# Side-chain swaps in a nanobody against the FapD peptidase domain

The surface this nanobody covers is made mostly of loops, bordered by helix and strand, and it mixes hydrophobic side chains with charged groups and accessible backbone. It belongs to the peptidase C39 domain of FapD, a probable functional amyloid protease from Pseudomonas fluorescens.

Target sequence: QKTDFSCGAAALATILRQAYWLDVDEEHVIKGMLVNADQDLVRTQGFSMLDMKRYLESIGMRARGYKIGPDTLLTVKIPVVVLVEIRGYKHFVVMQRAEKDWVYIGDPVLGNKRLSRDDFLAGWNGIVFAV

Starting nanobody: QVQLVESGGALVQPGGSLRLSCAASGYTFSIFPMRWYRQAPGKEREWVAGIRAGDSSTKYEDSVKGRFTISRDDARNTVYLQMNSLKPEDTAVYYCAKPEYFGGRILGEYWGQGTQVTVSS

Co-folded model of the target and the binder:
């Protein structure tokens, strides 16, 4: 599996700017996450959710990951970060909302798009990361 | 750990001026908006003014608009409230606040101990 190096940072910057109007960009987040990250792991595997949590706490924010089921996904009313595998690559994306047949995401590389529920669930590990 | 320390409160006569300061630490001050609140004896705490990070745009409660000015110094991690044309109804403990964000909303705010402003003739 492969993970885009900066997609987690881009997803976080999107939420921090759009939901909370904080003065950050992706570069700010990348630099902040690198402070205590295992540089070899980041180089080969990209940033983890733990890297994101540590960064958020360091700047004075809260963050939590929740393991939830597919039916609970429909009840998520806030933007969250999720890790979804698409065509063999894992991407951190912002999940904007889930409906019965579709999940709407903001992909840091590809922009806003939707996935069928079945495609999303097939590539998703069941964790939503709330900020 | 987030810490906010307000200072500059004093006893002043009506029509006078004061400048309040709030020193912040324990978080990345420069990316967060900051707010001032006040609480008069026996009353609920009320919002007075806010300032965004970045462009430093400001907003004010109607009764202080034109008299109070909020500002920030990101190099010193400090937010200020310049209060002019003070009135007896401005008498209150003044607090600066940092929002606590989670789940797409503000859960609450971190507060300092406050600084007393008393306006009396």

All structures and outcomes here are computed predictions, untested by experiment. Residues are numbered sequentially along each chain, with no antibody numbering scheme. Each candidate makes one swap in the reference, the best design so far, and is compared with it.

## F102W

The F102W candidate is predicted to bind the target less well than the reference. Phe102, in CDR3, lies against target Arg62, Ala63, Arg64, Ala130 and Val131, bridging two segments that are far apart in sequence.

With tryptophan, the nanobody has no reliably modelled position, so there are no new contacts to compare. The indole may be too bulky for a site that accommodates a single ring. Phe102 stays.

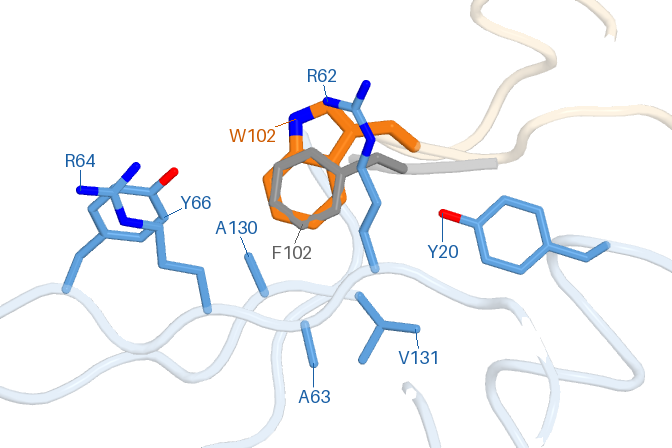
The F102W swap, with the old side chain in gray, the new one in orange and target residues, including Arg62, Ala63 and Val131, in blue. The close-ups each come from a single predicted structure, whose polar contacts are dashed; a bond that most other predictions lack is treated as absent in the text.

## Y27W

Modelling Y27W suggests essentially unchanged binding. Tyr27, in CDR1, only grazes target Ile59 and Gly60, and tryptophan does the same. Elsewhere, binder Glu100 stops packing against target Arg62, at no evident cost. The larger ring seems to find nothing more to cover, and the swap is not kept.

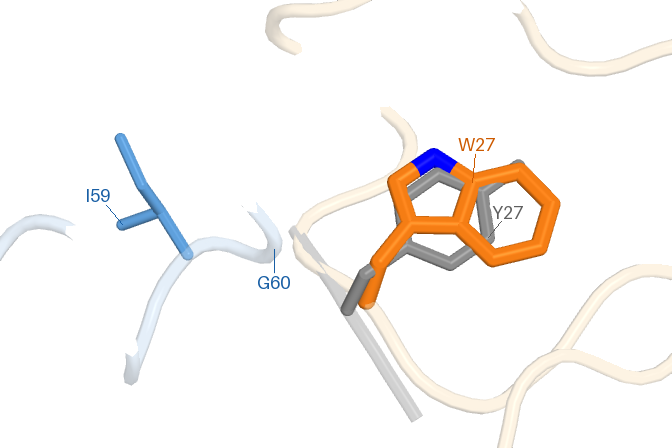
The Y27W swap beside target Ile59 and Gly60.

## F102Y

Checked in silico, F102Y looks like a downgrade. Phenylalanine's contacts with target Arg62 to Arg64, Ala130 and Val131 give way to a complex too uncertain to interpret. Tyrosine adds only a hydroxyl, so the site may lack either the room or a hydrogen-bond partner for a polar group at the ring's tip. The reference is unchanged.

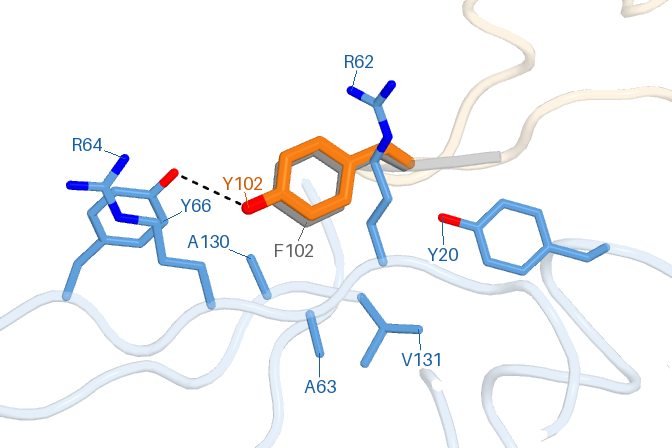
The F102Y swap among target residues including Arg62, Arg64 and Ala130.

## F32L

The predicted outcome for F32L is a loss of affinity. Phe32, in CDR1, rests on a hydrophobic patch formed by target Leu22, Ile59 and Met61. The leucine candidate cannot be placed on the target with confidence. Leucine is also hydrophobic, but it is smaller and not flat, and probably spans the patch less well. Phe32 is retained.

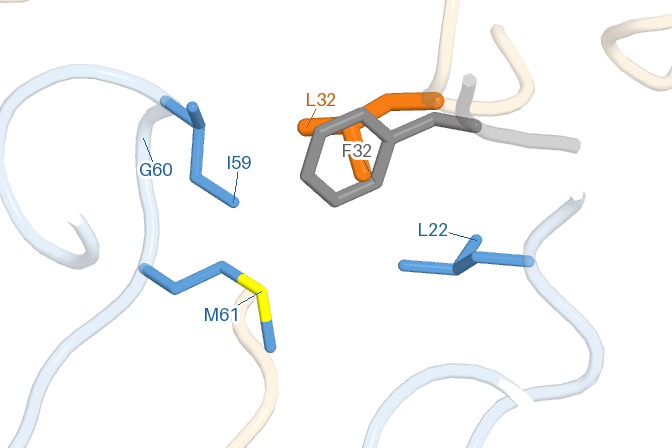
The F32L swap with target Leu22, Ile59, Gly60 and Met61.

## S30D

In the model, S30D seems inconsequential for binding. Ser30, in CDR1, makes only glancing contact with target Asp23, as does the new aspartate, while binder Glu100 loses its packing against target Arg62. Two carboxylates could repel each other, but these are presumably too far apart or too solvated for that to matter. The swap is set aside.

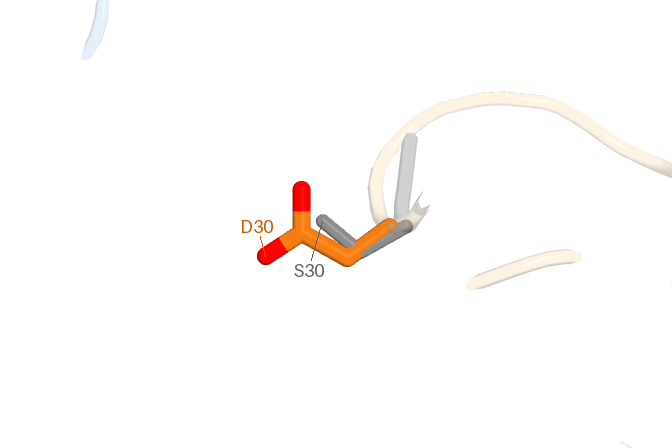
The S30D swap, with no target residue near enough to be drawn.

## F102M

The computed effect of F102M on binding is strongly detrimental. The ring that bridges the target's Arg62 and Val131 segments is gone, and no dependable binding geometry emerges. Methionine is nonpolar but flexible, so the result suggests that this position needs a rigid, flat face as well as hydrophobicity. The reference stands.

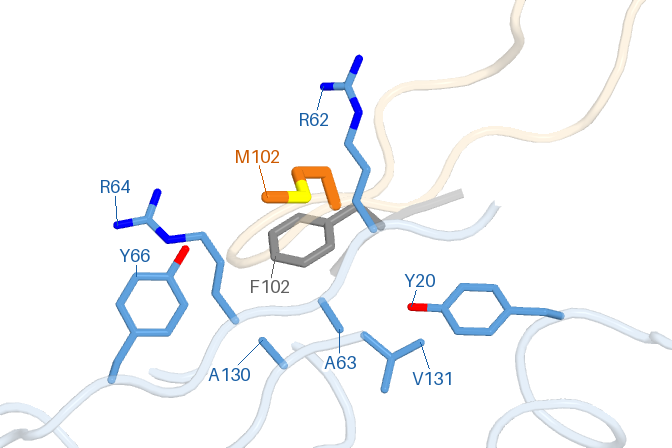
The F102M swap near target Arg62, Ala63, Ala130 and Val131.

## F102I

The F102I candidate's predicted binding falls far below that of the reference. Phenylalanine reaches target Arg62 to Arg64, Ala130 and Val131, whereas isoleucine yields no trustworthy model of the complex. A short side chain branched near the backbone probably cannot cover the same surface. Both nonaromatic replacements fare worse than the aromatic ones, and Phe102 remains.

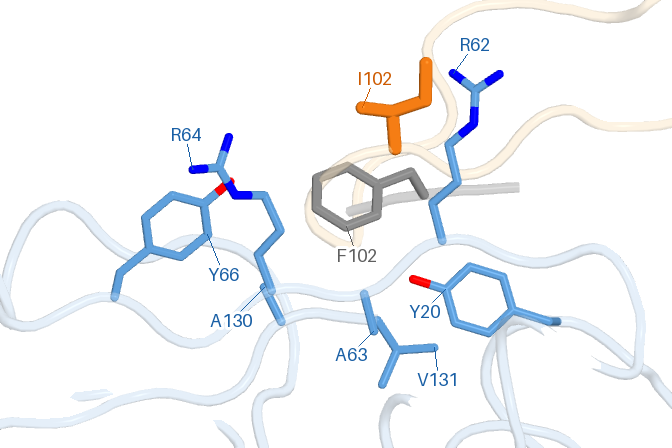
The F102I swap with surrounding target residues, including Arg62, Arg64 and Val131.

## F32W

Modelling F32W points to about the same binding. Like Phe32, tryptophan contacts target Leu22 and Met61. It also packs against target Gly60 and trades packing on Ile59 for a hydrogen bond to that residue's backbone. Meanwhile, binder Glu100 and Tyr101 lose their packing against target Arg62 and Leu22, respectively.

The gains and losses may cancel. A larger aromatic is tolerated here, but it is not carried forward.

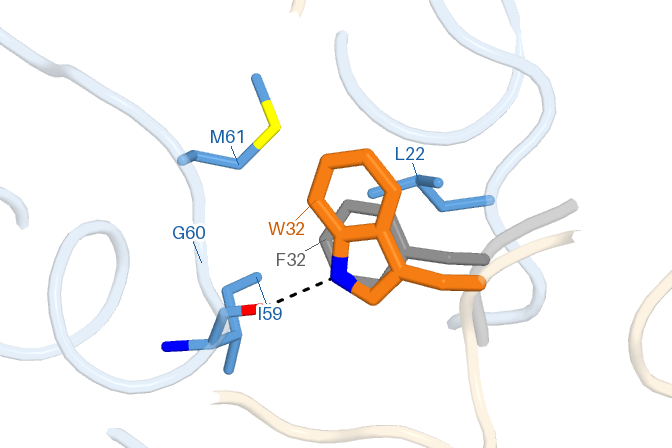
The F32W swap beside target Leu22, Ile59, Gly60 and Met61.

## G54D

In silico, G54D looks like a wash. Gly54, in CDR2, hardly reaches target Asp23, while the new aspartate packs against it. Any benefit from that contact may be offset by bringing two negative charges together. The reference keeps its glycine.

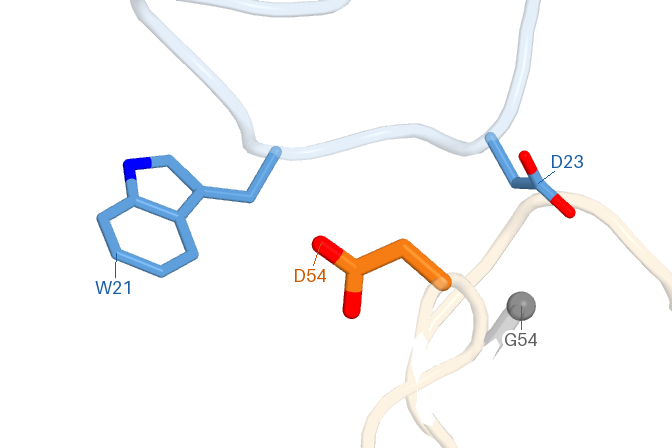
The G54D swap with target Trp21 and Asp23.

## G103I

For G103I, the prediction is a large loss of affinity. Gly103, in CDR3, works through its backbone, which hydrogen-bonds to target Tyr20 and to the backbone of target Val131.

With isoleucine, the model settles on no convincing arrangement. Those bonds need a close approach, and a branched side chain probably obstructs it or disfavors a loop shape open to glycine. The swap is dropped.

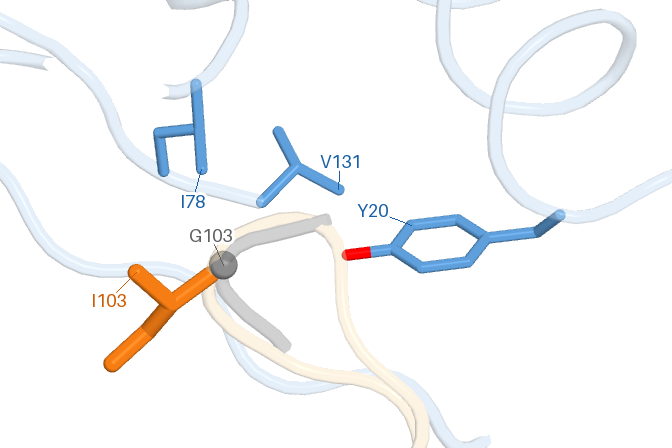
The G103I swap among target Tyr20, Ile78 and Val131.

## E100D

Placed in the reference, E100D appears to favor binding in the model. Glu100, in CDR3, packs against target Arg62 and forms a salt bridge with it. Aspartate keeps the salt bridge and gives up the packing.

The contacts alone do not explain the gain. One possibility is that a side chain shorter by one methylene loses less freedom when it pairs with the arginine. This candidate becomes the reference.

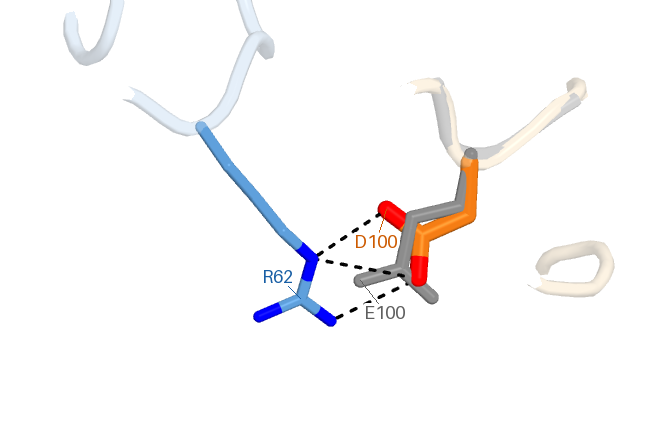
The E100D swap beside target Arg62.

## E109F

The predicted effect of E109F on binding is favorable. Neither glutamate nor phenylalanine at this CDR3 position holds a lasting contact with the target, but the interface shifts elsewhere. Binder Asp100 gains packing against target Arg62, binder Ile31 loses its backbone hydrogen bond and packing with target Asp23, and binder Tyr101 no longer rests on target Leu22.

These changes offer no clear explanation, and the benefit may come indirectly from loop shape or the removal of a negative charge. The reference now carries E100D and E109F.

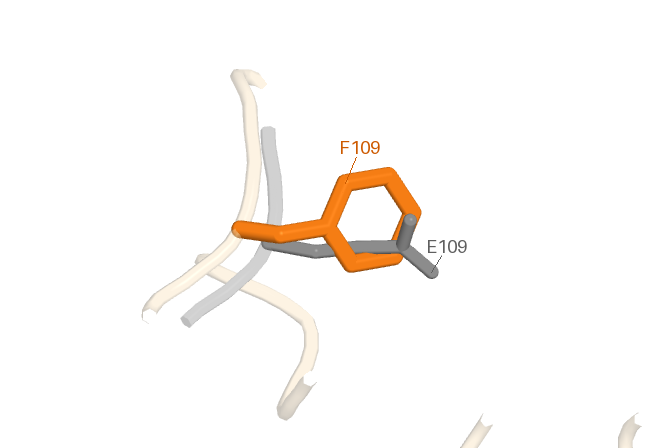
The E109F swap, with no target residue within drawing distance.

## F32I

The F32I candidate is expected to bind far more weakly than the reference. Phe32 now covers target Leu22, Ile59, Gly60 and Met61, and isoleucine reaches only Leu22. Binder Asp100 also loses its packing against target Arg62.

CDR3 gains some contacts: Tyr101 packs against target Leu22, and the backbones of Phe102 and Gly104 hydrogen-bond to target Tyr20 and Val131, respectively. These apparently cannot replace a ring that spans the patch, and the swap is not kept.

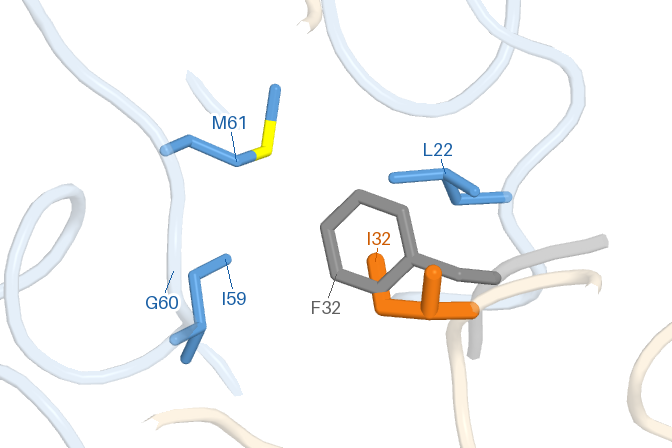
The F32I swap with target Leu22, Ile59, Gly60 and Met61.

## F102I alongside E100D and E109F

Modelling F102I in the current reference suggests much poorer binding. Here Phe102 sits against target Arg62, Ala63, Ala130 and Val131, and isoleucine again leaves the nanobody's placement unresolved. The two retained CDR3 swaps do not seem to relieve the need for a ring, so Phe102 stays.

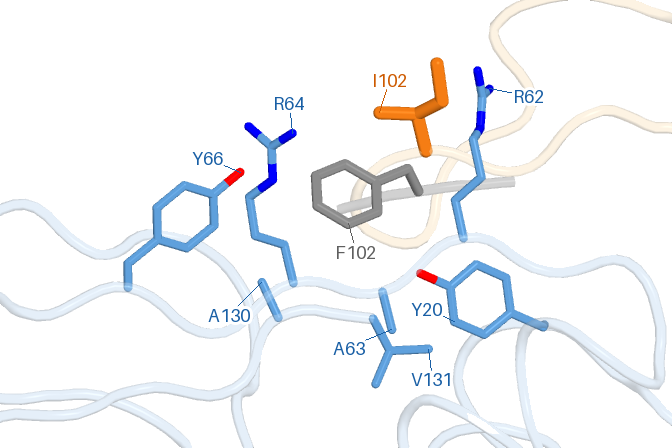
The F102I swap near target Arg62, Ala63, Ala130 and Val131.

## Y27W alongside E100D and E109F

Checked computationally in this background, Y27W comes out about even. Tyr27 skims target Ser58, Ile59 and Gly60, and tryptophan skims only the latter two. Binder Ile31 recovers its backbone hydrogen bond and packing with target Asp23, and binder Tyr101 gains a hydrogen bond to the backbone of target Tyr20. Extra contacts evidently need not improve a prediction. Tyr27 is retained.

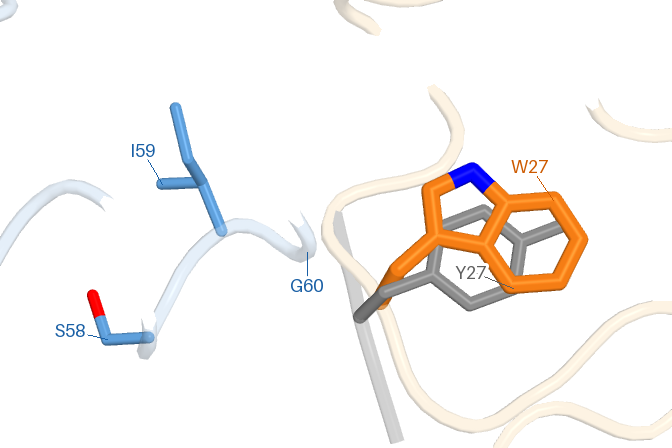
The Y27W swap beside target Ser58, Ile59 and Gly60.

## F32H

The predicted result of F32H is a steep drop in affinity. Histidine keeps phenylalanine's contacts with target Leu22 and Met61 and adds a hydrogen bond to the backbone of target Ile59, but it no longer packs against Ile59 or Gly60. Binder Ile31 regains its contacts with target Asp23. However, binder Thr28 loses its backbone hydrogen bond to target Ile59, and binder Asp100 its packing against target Arg62.

Tryptophan makes the same kind of bond to target Ile59 and is tolerated in the starting design, so histidine's smaller, more polar ring is the likelier problem. The reference is unchanged.

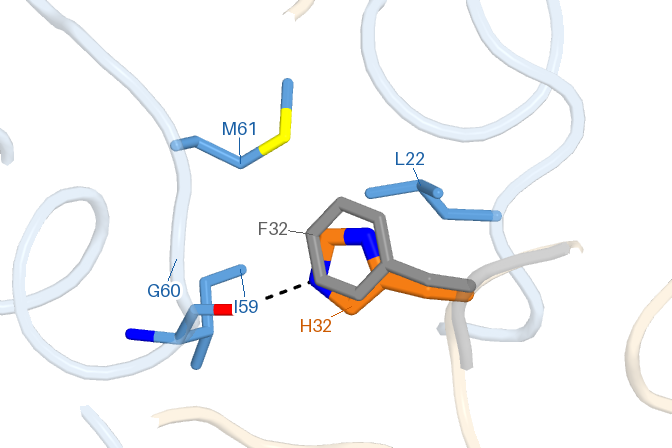
The F32H swap among target Leu22, Ile59, Gly60 and Met61.

## T28M

Introduced into the reference, T28M seems favorable to modelled binding. Thr28, in CDR1, shares a backbone-to-backbone hydrogen bond with Ile59, in a target helix, and packs against it. Methionine preserves both interactions, while binder Ile31 and Tyr101 each gain packing against target Leu22.

The longer, less polar side chain may suit target Ile59 better, or it may let the neighboring loops settle onto the hydrophobic patch. The swap is kept.

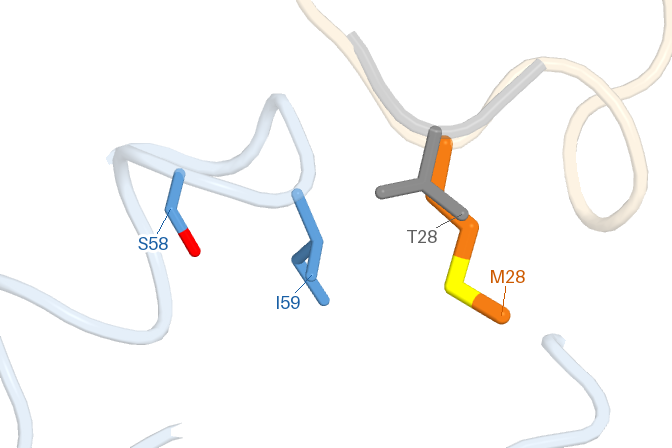
The T28M swap beside target Ser58 and Ile59.

## E100D, E109F and T28M together

The best design of the series carries E100D, E109F and T28M. It is predicted to bind far better than the starting nanobody, and its interface is modelled with confidence.

Final nanobody: QVQLVESGGALVQPGGSLRLSCAASGYMFSIFPMRWYRQAPGKEREWVAGIRAGDSSTKYEDSVKGRFTISRDDARNTVYLQMNSLKPEDTAVYYCAKPDYFGGRILGFYWGQGTQVTVSS

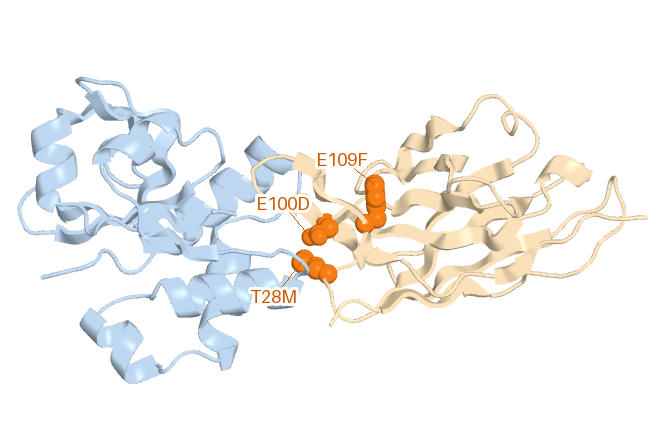
The whole final complex, with the target in pale blue, the nanobody in pale orange and the side chains that differ from the start as orange spheres.

## What this target wants from a binder

The predictions favor two aromatic anchors. Binder Phe102 bridges target Arg62, Ala63, Ala130 and Val131, and it outperforms tyrosine and tryptophan plainly and methionine and isoleucine by a wide margin. Binder position 32 needs a broad hydrophobic ring over target Leu22 and Ile59 to Met61, with phenylalanine and tryptophan about equal.

Backbone hydrogen bonds surround these anchors. Binder Gly103 bonds to target Tyr20 and Val131, binder Gly104 to target Tyr20, and binder Lys98 to target Gly60. Binder Ile31 and Tyr101 add packing around target Leu22. Of these binder positions only 103 is varied, and glycine is strongly preferred to isoleucine.

The models also favor aspartate over glutamate at binder position 100, facing target Arg62, and methionine over threonine at 28, against target Ile59. Phenylalanine is preferred to glutamate at 109, apparently indirectly, while the swaps tried at peripheral positions 27, 30 and 54 make little difference. The predictions argue against replacing Phe102, adding bulk at Gly103, or putting a smaller aliphatic or polar side chain at position 32.